User: What chemical problem does the TRAM domain of RimO, the ribosomal protein uS12 methylthiotransferase of Carboxydothermus hydrogenoformans, pose for an antibody Fv?

Target: KALVGKKIPVIVEKKIRGENLYLGRTYMDAPEIDGIIEIKAEKRLKKGQIINVLITDYDIYDLKGEFIN

Starting Fv: VH: QVQLPESGPRLVKPSETLSLTCSVSGESISEFLLRWTWIRQHPGKGLEWIGNINYSGITHYSPSLKTRLTISIDTSKNQFYLRLNSATAADTAVYYCARLGINYTARLRRWLSIDVWGQGTTVTVSS VL: DIVMTQSPLSLPVTPGEPASISCRSSQSVINSRGRNFLDWYLQKPGQSPQLLIYLASYRFSGVPDRFSGSGSGTYFTLKISRVEAEDVGVYYCMQSRKLPPTFGQGTKVEIK

Computed backbone of the complex, before any changes:
């Protein structure tokens, strides 16, 4: 998908217990997506936090990415 | 307990618009991990996926129906809708609304399944 | 579209005996993590479909352990170890790996 390699703003919605993974959705001016963004992050993130995510992969409903800052 | 009753006219004339409402109870339609889905079952045939919509209004449509199809959502009424223009006899079917649940666990990661179905409503397209 | 083909289309059974239904997909339904996006649904007479098996082999909540699913890639099997009268109905496989999700044509299980 065209978004791989791009940085987009994401709002954090949920942490996956036992993993360094979070679920989020696009925020503000980010391109609309029709699913969930799976976020790999080494730092602890909070629900409602707005972060920048580098998109690394995709599926039919979802994007995958890594927390940047 | 989540329930998904379908409602709308049961008889539609050819060339008119087939319109159905799914009224979601027992759960908020605004949950971001869910997609709200329409599926139909033709007489003597199997199941056909029509399309779905998420809480923010983003849709996916069956390619064969896309040019005639609108799915919409009203989060304030906890309802989502099916509109199929230019009905023909081929659109006669039992129509189901359904919930596509998005599940995550550490072990299985992400998976999707239709875990709640409405009772179905029969729509006949006939003069 | 991924075409899902079930066999047999009609399966008369004797209660207490095993039953087996197969489902073949025209393309692989495995994702990058090796998970098979293949579900089984049962539609009992006069009822809506209900989820039975997800991810090819996992039983949904409340589904008896006489139901089991297996397979990978393009070929899948649903087995009932000992058929009961309440198991009659039409069984459907469905892939959700690619849009649009597609169903098999159904297997009608009935008491002979």
């Amino acid at each position: 998908k065209a978004l791989v390699g791009k940085k987009i703003p994401v709002i954090v919605e949920k942490k996956i217990r036992g993993e360094n993974l979070y679920l989020g959705r696009t925020y503000m001016d980010a391109p609309e997506i029709d699913g969930i963004i799976e976020i790999k992050a080494e730092k602890r993130l909070k629900k409602g936090q707005i972060i920048n995510v580098l998109i690394t992969d995709y599926d039919i409903y979802d994007l995958k990415g890594e927390f940047i800052n | 307990q989540v329930q998904l009753p379908e409602s709308g006219p049961r008889l539609v004339k050819p060339s008119e618009t087939l319109s159905l409402t799914c009224s979601v109870s027992g759960e908020s339609i605004s949950e971001f991990l869910l997609r709200w889905t329409w599926i139909r079952q033709h007489p003597g045939k199997g199941l056909e996926w029509i399309g779905n919509i998420n809480y923010s209004g983003i849709t996916h449509y069956s390619p064969s129906l896309k040019t005639r199809l609108t799915i919409s959502i009203d989060t304030s009424k906890n309802q989502f809708y099916l509109r199929l223009n230019s009905a023909t006899a081929a659109d006669t079917a039992v129509y189901y609304c359904a919930r596509l649940g998005i599940n995550y666990t550490a072990r299985l990661r992400r998976w999707l399944s239709i875990d709640v179905w409405g009772q179905g409503t029969t729509v006949t397209v006939s003069s | 579209d991924i075409v899902m083909t079930q066999s047999p289309l009609s399966l008369p059974v004797t209660p207490g005996e095993p039953a087996s239904i197969s489902c073949r997909s025209s393309q692989s339904v495995i994702n990058s993590r090796g998970r098979n996006f293949l579900d089984w649904y049962l539609q009992k007479p006069g009822q809506s479909p209900q989820l039975l098996i997800y991810l090819a082999s996992y039983r949904f909540s409340g589904v008896p352990d006489r139901f089991s699913g297996s397979g990978s890639g393009t070929y899948f099997t649903l087995k009932i170890s000992r058929v009961e009268a309440e198991d009659v109905g039409v069984y459907y496989c469905m892939q959700s790996r690619k849009l649009p999700p597609t169903f098999g044509q159904g297997t009608k299980v009935e008491i002979k």

Advisor: The site mixes hydrophobic and charged side chains, so a binder must bury the former without stranding the latter. All structures and binding changes here are computed predictions, not observations. Numbering is sequential along each chain, and each round is compared with the reference, the best design so far.

User: What does VH L33Y+Y55L+L100E+Y104Q do?

Advisor: The starting Fv has no reliable pose, so the old residues' contacts are unknown. Predicted affinity is lower. The variant's placement is also uncertain, leaving the cause open.

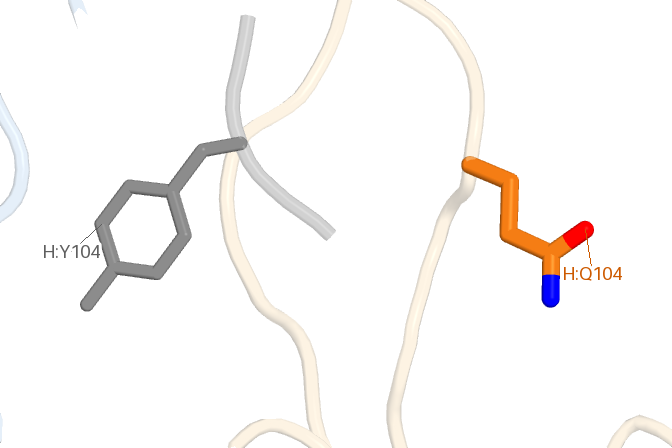
VH Y104Q, with the old binder overlaid on the new pose and no target residue nearby; close-ups show old side chains gray, new ones orange and target residues blue. In every panel, a dashed line is a polar contact in that particular model; the description keeps to bonds found in a majority of the models.

User: And VH I114L, in CDR-H3?

Advisor: Ile114 has no assignable partner. The swap between isomers is predicted to be tolerated, and the pose remains unresolved.

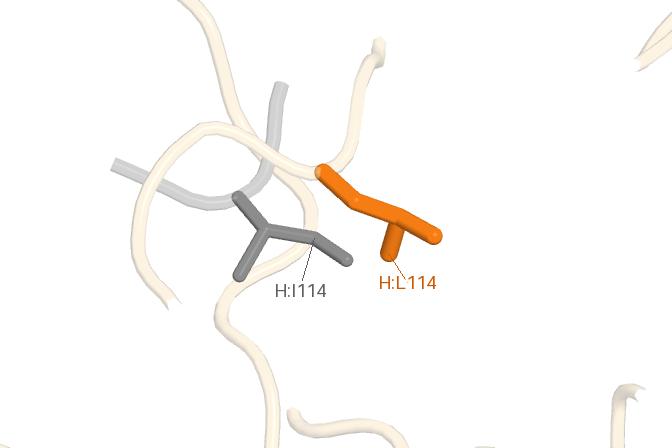
VH I114L, with no target residue in range.

User: What about VH L33I+Y104L+R109Y with VL R33L?

Advisor: The original contacts are again unknown. The score is about level. Removing these arginines reduces positive charge, but no dependable pose emerges.

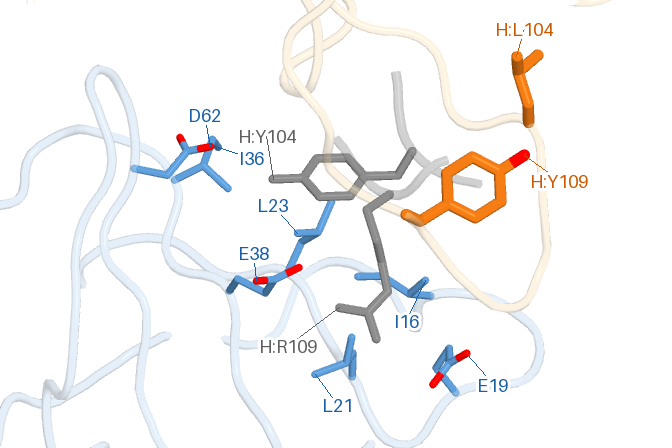
VH R109Y+Y104L with target Ile16, Glu19, Leu23 and Glu38.

User: How does VH F32D+L33F+Y104N with VL S96T fare?

Advisor: Starting from undefined contacts, it is expected to reduce affinity. Trading aromatics for small polar groups may cost burial, though no trustworthy pose supports this.

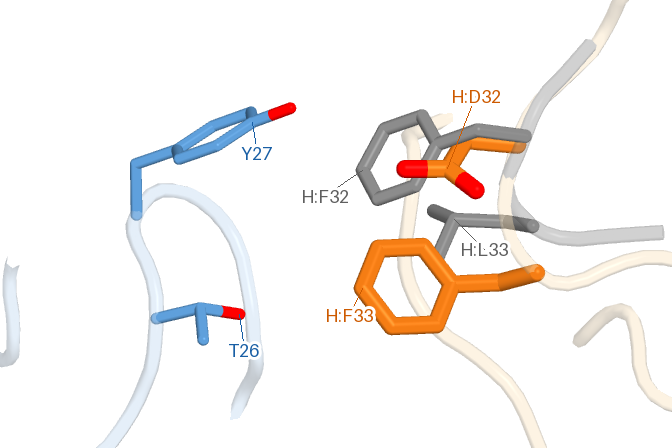
VH F32D+L33F with target Thr26 and Tyr27, the old binder overlaid on the new pose.

User: And VH F32L+R35W with VL R33M+L99F?

Advisor: These replace residues with no known partners, and the result is inferior by the score. More hydrophobic surface does not settle the pose here.

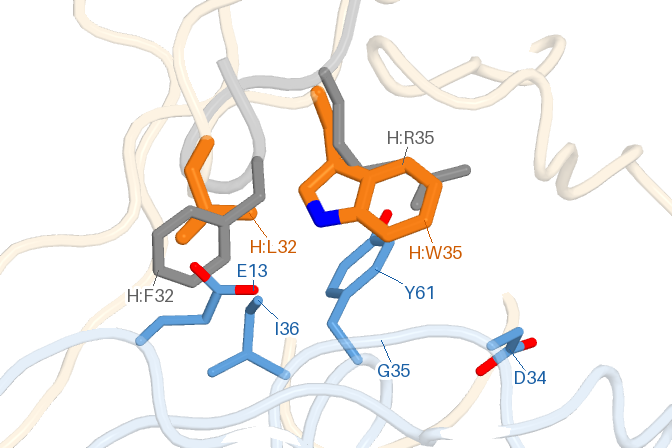
VH F32L+R35W with target Glu13, Asp34, Ile36 and Tyr61.

User: What of VH L33I+R35Q+Y55R+Y104F?

Advisor: The old side chains cannot be placed on the target. The set is predicted to be damaging, with no credible geometry to explain why.

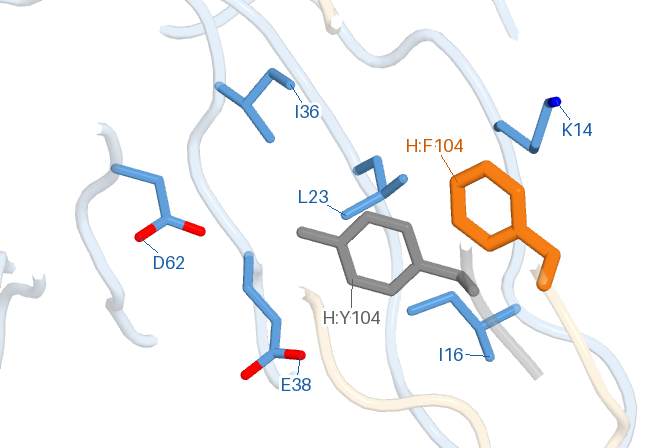
VH Y104F with target Ile16, Leu23, Ile36 and Asp62.

User: And VH R35H+I102L+L112V with VL L99W?

Advisor: The prior contacts are uncertain, and predicted affinity drops. VH Arg35 is replaced in this and the previous two rounds, but always in company and without a firm pose, so blame is unclear.

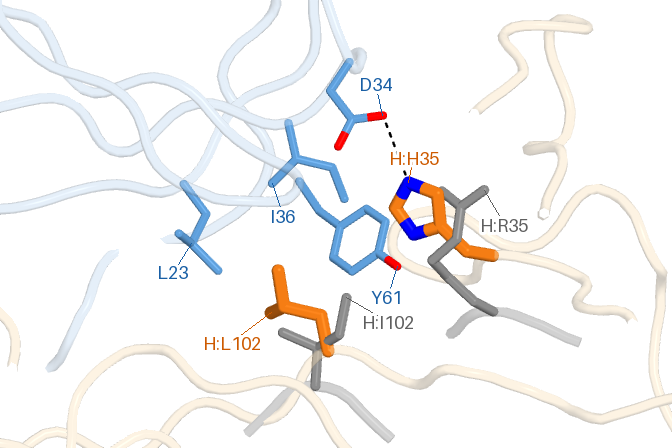
VH R35H+I102L with target Leu23, Asp34, Ile36 and Tyr61.

User: What happens with VH S56G+H60K+T105S+L112F?

Advisor: None of these has an established contact beforehand. The modelled interface improves, and this becomes the reference. A defined pose appears, with VH Lys60 and Phe112 both against target Tyr61. VH Ser105 only grazes target Ile16, and Gly56 makes no lasting contact. Enclosing the tyrosine may anchor the Fv, though no single substitution can take credit.

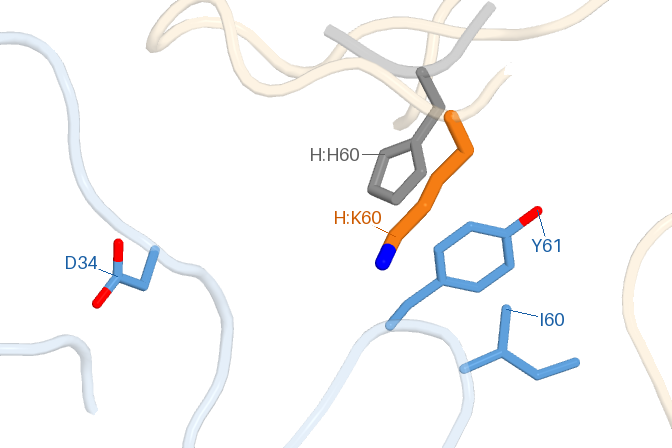
VH H60K with target Asp34, Ile60 and Tyr61.

User: How about VH F32R+I58V+I102S+R110Y?

Advisor: In the reference, VH Phe32 lies against target Glu13, Leu23 and Ile36, VH Ile58 against target Ile33, and VH Ile102 against target Ile36 and Tyr61. VH Arg110 forms salt bridges with target Asp59 and Asp62. Predicted affinity is far lower, and the pose loses definition. Stripping hydrophobic packing and charge pairing together is a likely cause.

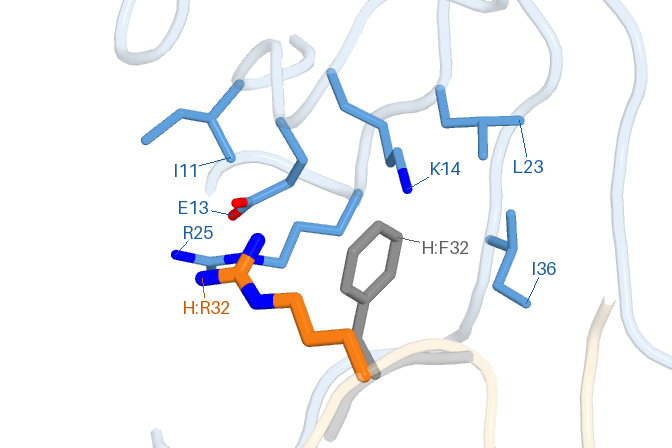
VH F32R with target Glu13, Leu23 and Ile36, the variant overlaid on the earlier pose.

User: And VH F32M+K60R+L100M+S105D?

Advisor: VH Phe32 covers the same patch, Lys60 and Leu100 flank target Tyr61, and Ser105 brushes target Ile16. The modelled interface deteriorates sharply, leaving no reliable pose. These mostly conservative swaps may disturb a close fit, or the new aspartate may sit badly on an acidic surface.

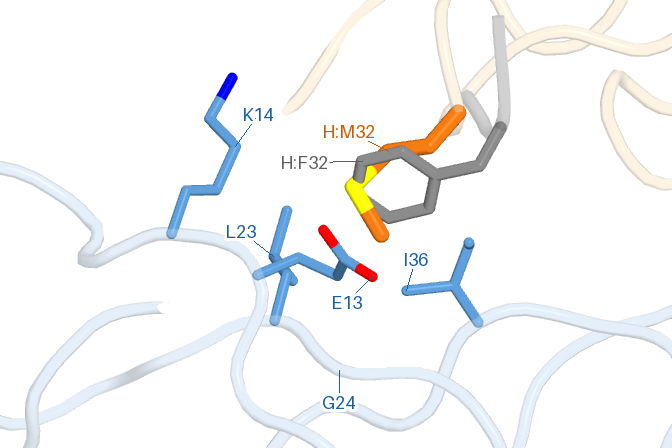
VH F32M with target Glu13, Leu23 and Ile36.

User: What does VL P101H do in CDR-L3?

Advisor: Pro101 has no persistent target contact. The substitution is predicted to be advantageous and is carried forward. VL His101 packs against target Tyr61 and hydrogen-bonds to it, while VH Phe112 now also reaches target Ile60. This isolated change plausibly works because imidazole offers the tyrosine both a ring and a polar partner.

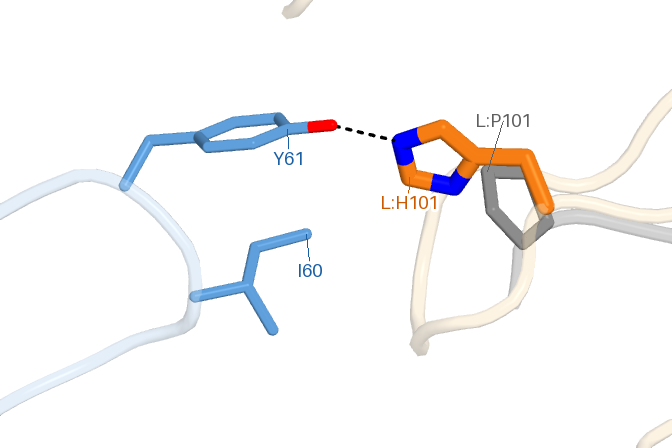
VL P101H with target Ile60 and Tyr61.

User: And VH I114L on this reference?

Advisor: Ile114 does not engage the target. Predicted affinity is essentially unchanged, and the reference stays. Leucine makes no steady contact either, which probably explains the indifference.

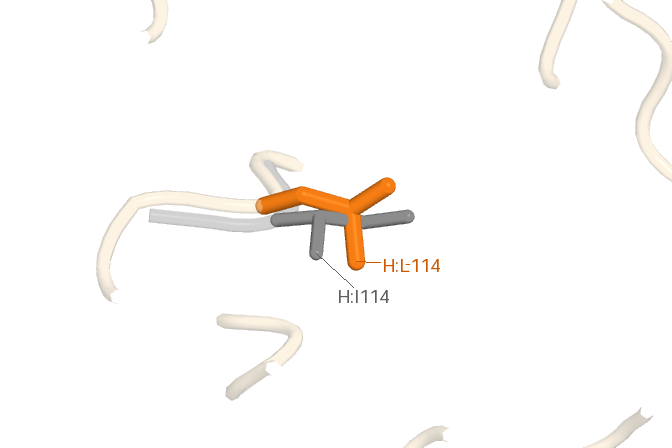
VH I114L, with no target residue close enough to draw.

User: What about VH R35F+Y104I+R109V+F112M?

Advisor: VH Arg35 pairs with target Asp34 and touches Tyr61. VH Tyr104 spans target Ile16, Leu23 and Ile36 and hydrogen-bonds to Asp62. VH Arg109 skims target Glu19, while VH Phe112 covers target Ile60 and Tyr61.

The variant is far inferior by the score. VH Phe35 meets target Ile36 and Tyr61 but cannot form the salt bridge. VH Ile104 gains target Lys14 but loses Ile36 and Asp62, VH Met112 loses target Ile60, and VH Val109 touches nothing steadily. Neighbouring packing also thins, apparently outweighing new links from VH Arg110 to target Glu38 and VL Ser32 to target Lys64.

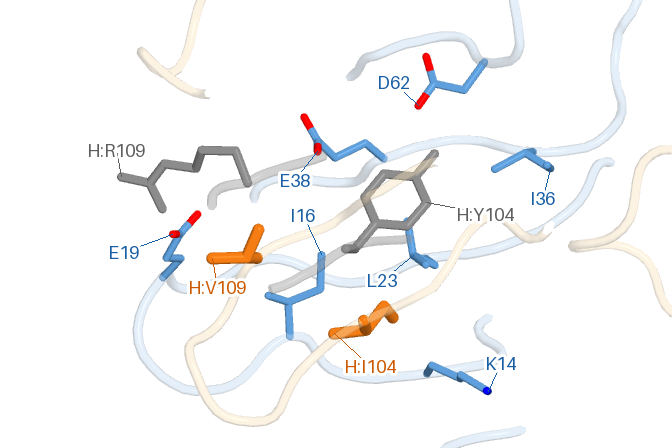
VH Y104I+R109V with target Ile16, Glu19, Leu23, Ile36 and Asp62.

User: And VH F112I alone?

Advisor: Phe112 rests on target Ile60 and Tyr61. The change is predicted to be tolerated, without displacing the reference. Isoleucine keeps both contacts, suggesting that this position needs suitably shaped hydrophobic bulk more than aromaticity.

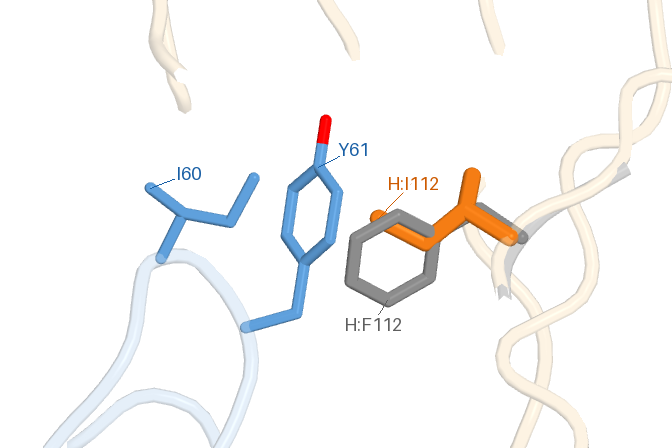
VH F112I with target Ile60 and Tyr61.

User: How does VH Y55W+I58N+S113L with VL I30L fare?

Advisor: VH Tyr55 hardly reaches target Arg25, and VH Ile58 lies on target Ile33 and Asp34; the other two make no stable contact. The set is expected to enhance affinity and becomes the reference.

VH Trp55 packs against target Arg25 and Asp34, and VH Asn58 hydrogen-bonds to the backbone of target Pro31 and Glu32. Neither new leucine engages, although VL Leu99 gains target Tyr61. The broader ring and backbone bonds probably help, despite VH Arg35 losing its salt bridge and VH Leu33 losing target Leu23, but their shares cannot be separated.

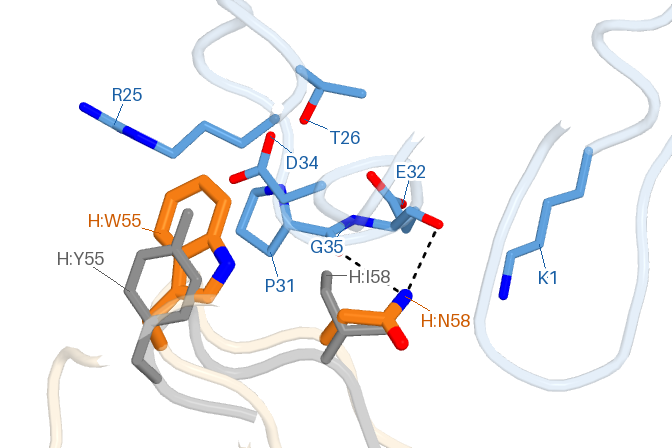
VH I58N+Y55W with target Arg25, Pro31, Glu32 and Asp34.

User: What of VH W55Y+F112P with VL R33Y+H101Y?

Advisor: VH Trp55 covers target Arg25 and Asp34, VH Phe112 and VL His101 hold target Tyr61, and VL Arg33 has no steady partner. Predicted affinity falls steeply, and the pose becomes unreliable. Earlier references hold a pose with VH Tyr55, so suspicion falls more on proline constraining CDR-H3 or the larger VL Tyr101 crowding target Tyr61.

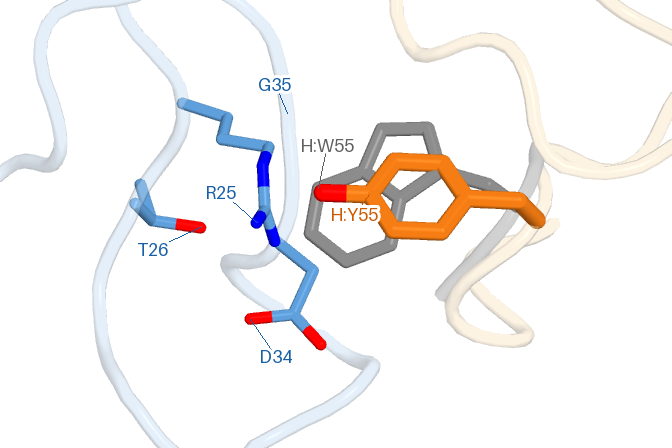
VH W55Y with target Arg25 and Asp34, the variant overlaid on the earlier pose.

User: And VH L33M+Y104Q+F112Y with VL R97T?

Advisor: VH Leu33 touches target Ile36, VH Tyr104 and Phe112 keep the partners described, and VL Arg97 lightly meets target Asp59 and Ile60. The modelled interface deteriorates. VH Met33 adds target Leu23, VH Tyr112 retains its contacts, and VL Thr97 grazes only target Ile60. VH Gln104, however, loses target Ile36 and the Asp62 hydrogen bond, as isoleucine does there. That may contribute, alongside lost packing by VH Phe32 and Ile102, even though VH Arg110 gains a salt bridge to target Glu38.

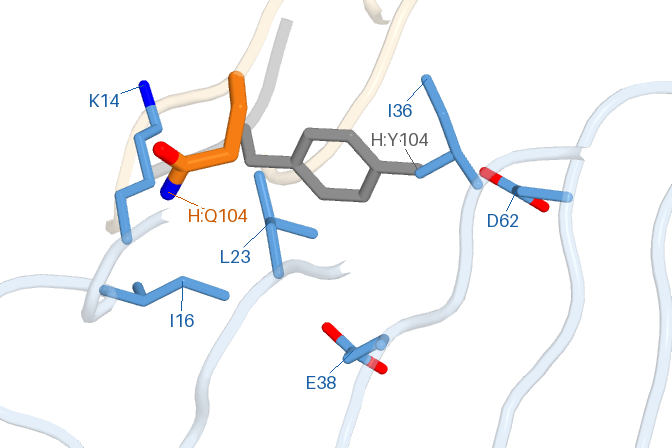
VH Y104Q with target Ile16, Leu23, Ile36 and Asp62.

User: Which design is best overall?

Advisor: The one carrying VH Y55W+S56G+I58N+H60K+T105S+L112F+S113L and VL I30L+P101H. Its predicted affinity is far higher than the starting Fv's, with moderate confidence in the interface.

Final Fv: VH: QVQLPESGPRLVKPSETLSLTCSVSGESISEFLLRWTWIRQHPGKGLEWIGNINWGGNTKYSPSLKTRLTISIDTSKNQFYLRLNSATAADTAVYYCARLGINYSARLRRWFLIDVWGQGTTVTVSS VL: DIVMTQSPLSLPVTPGEPASISCRSSQSVLNSRGRNFLDWYLQKPGQSPQLLIYLASYRFSGVPDRFSGSGSGTYFTLKISRVEAEDVGVYYCMQSRKLPHTFGQGTKVEIK

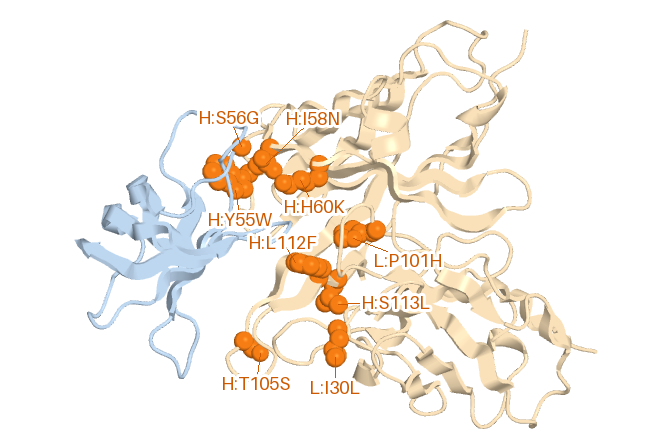
The final complex, with the target pale blue, the binder pale orange and side chains that differ from the start as orange spheres.

User: What does this target want from a binder?

Advisor: The predictions favor enclosing target Tyr61, with hydrophobic side chains at VH 100, 102 and 112 and VL 99, and hydrogen-bond partners at VH Asn52 and VL His101. The histidine is the only gain traced to a single substitution. At VH 112, phenylalanine and isoleucine serve about equally.

On the target's Ile16, Leu23 and Ile36 patch, they favor aromatic VH Phe32 and Tyr104, the latter also bonding to target Asp62. VH Arg110 suits target Asp59 and Asp62, and VH Arg109 pairs with target Glu38. In CDR-H2, a broad ring at 55 and a backbone-binding amide at 58 fit the target's Arg25 and Pro31–Asp34 region.

They disfavor giving up those aromatics, removing the VH Arg110 charge or putting proline at VH 112, although these warnings all come from combined substitutions. Extra positive charge also calls for care, since VH Lys60 and Arg109 already sit near target Lys1 and Lys64, respectively.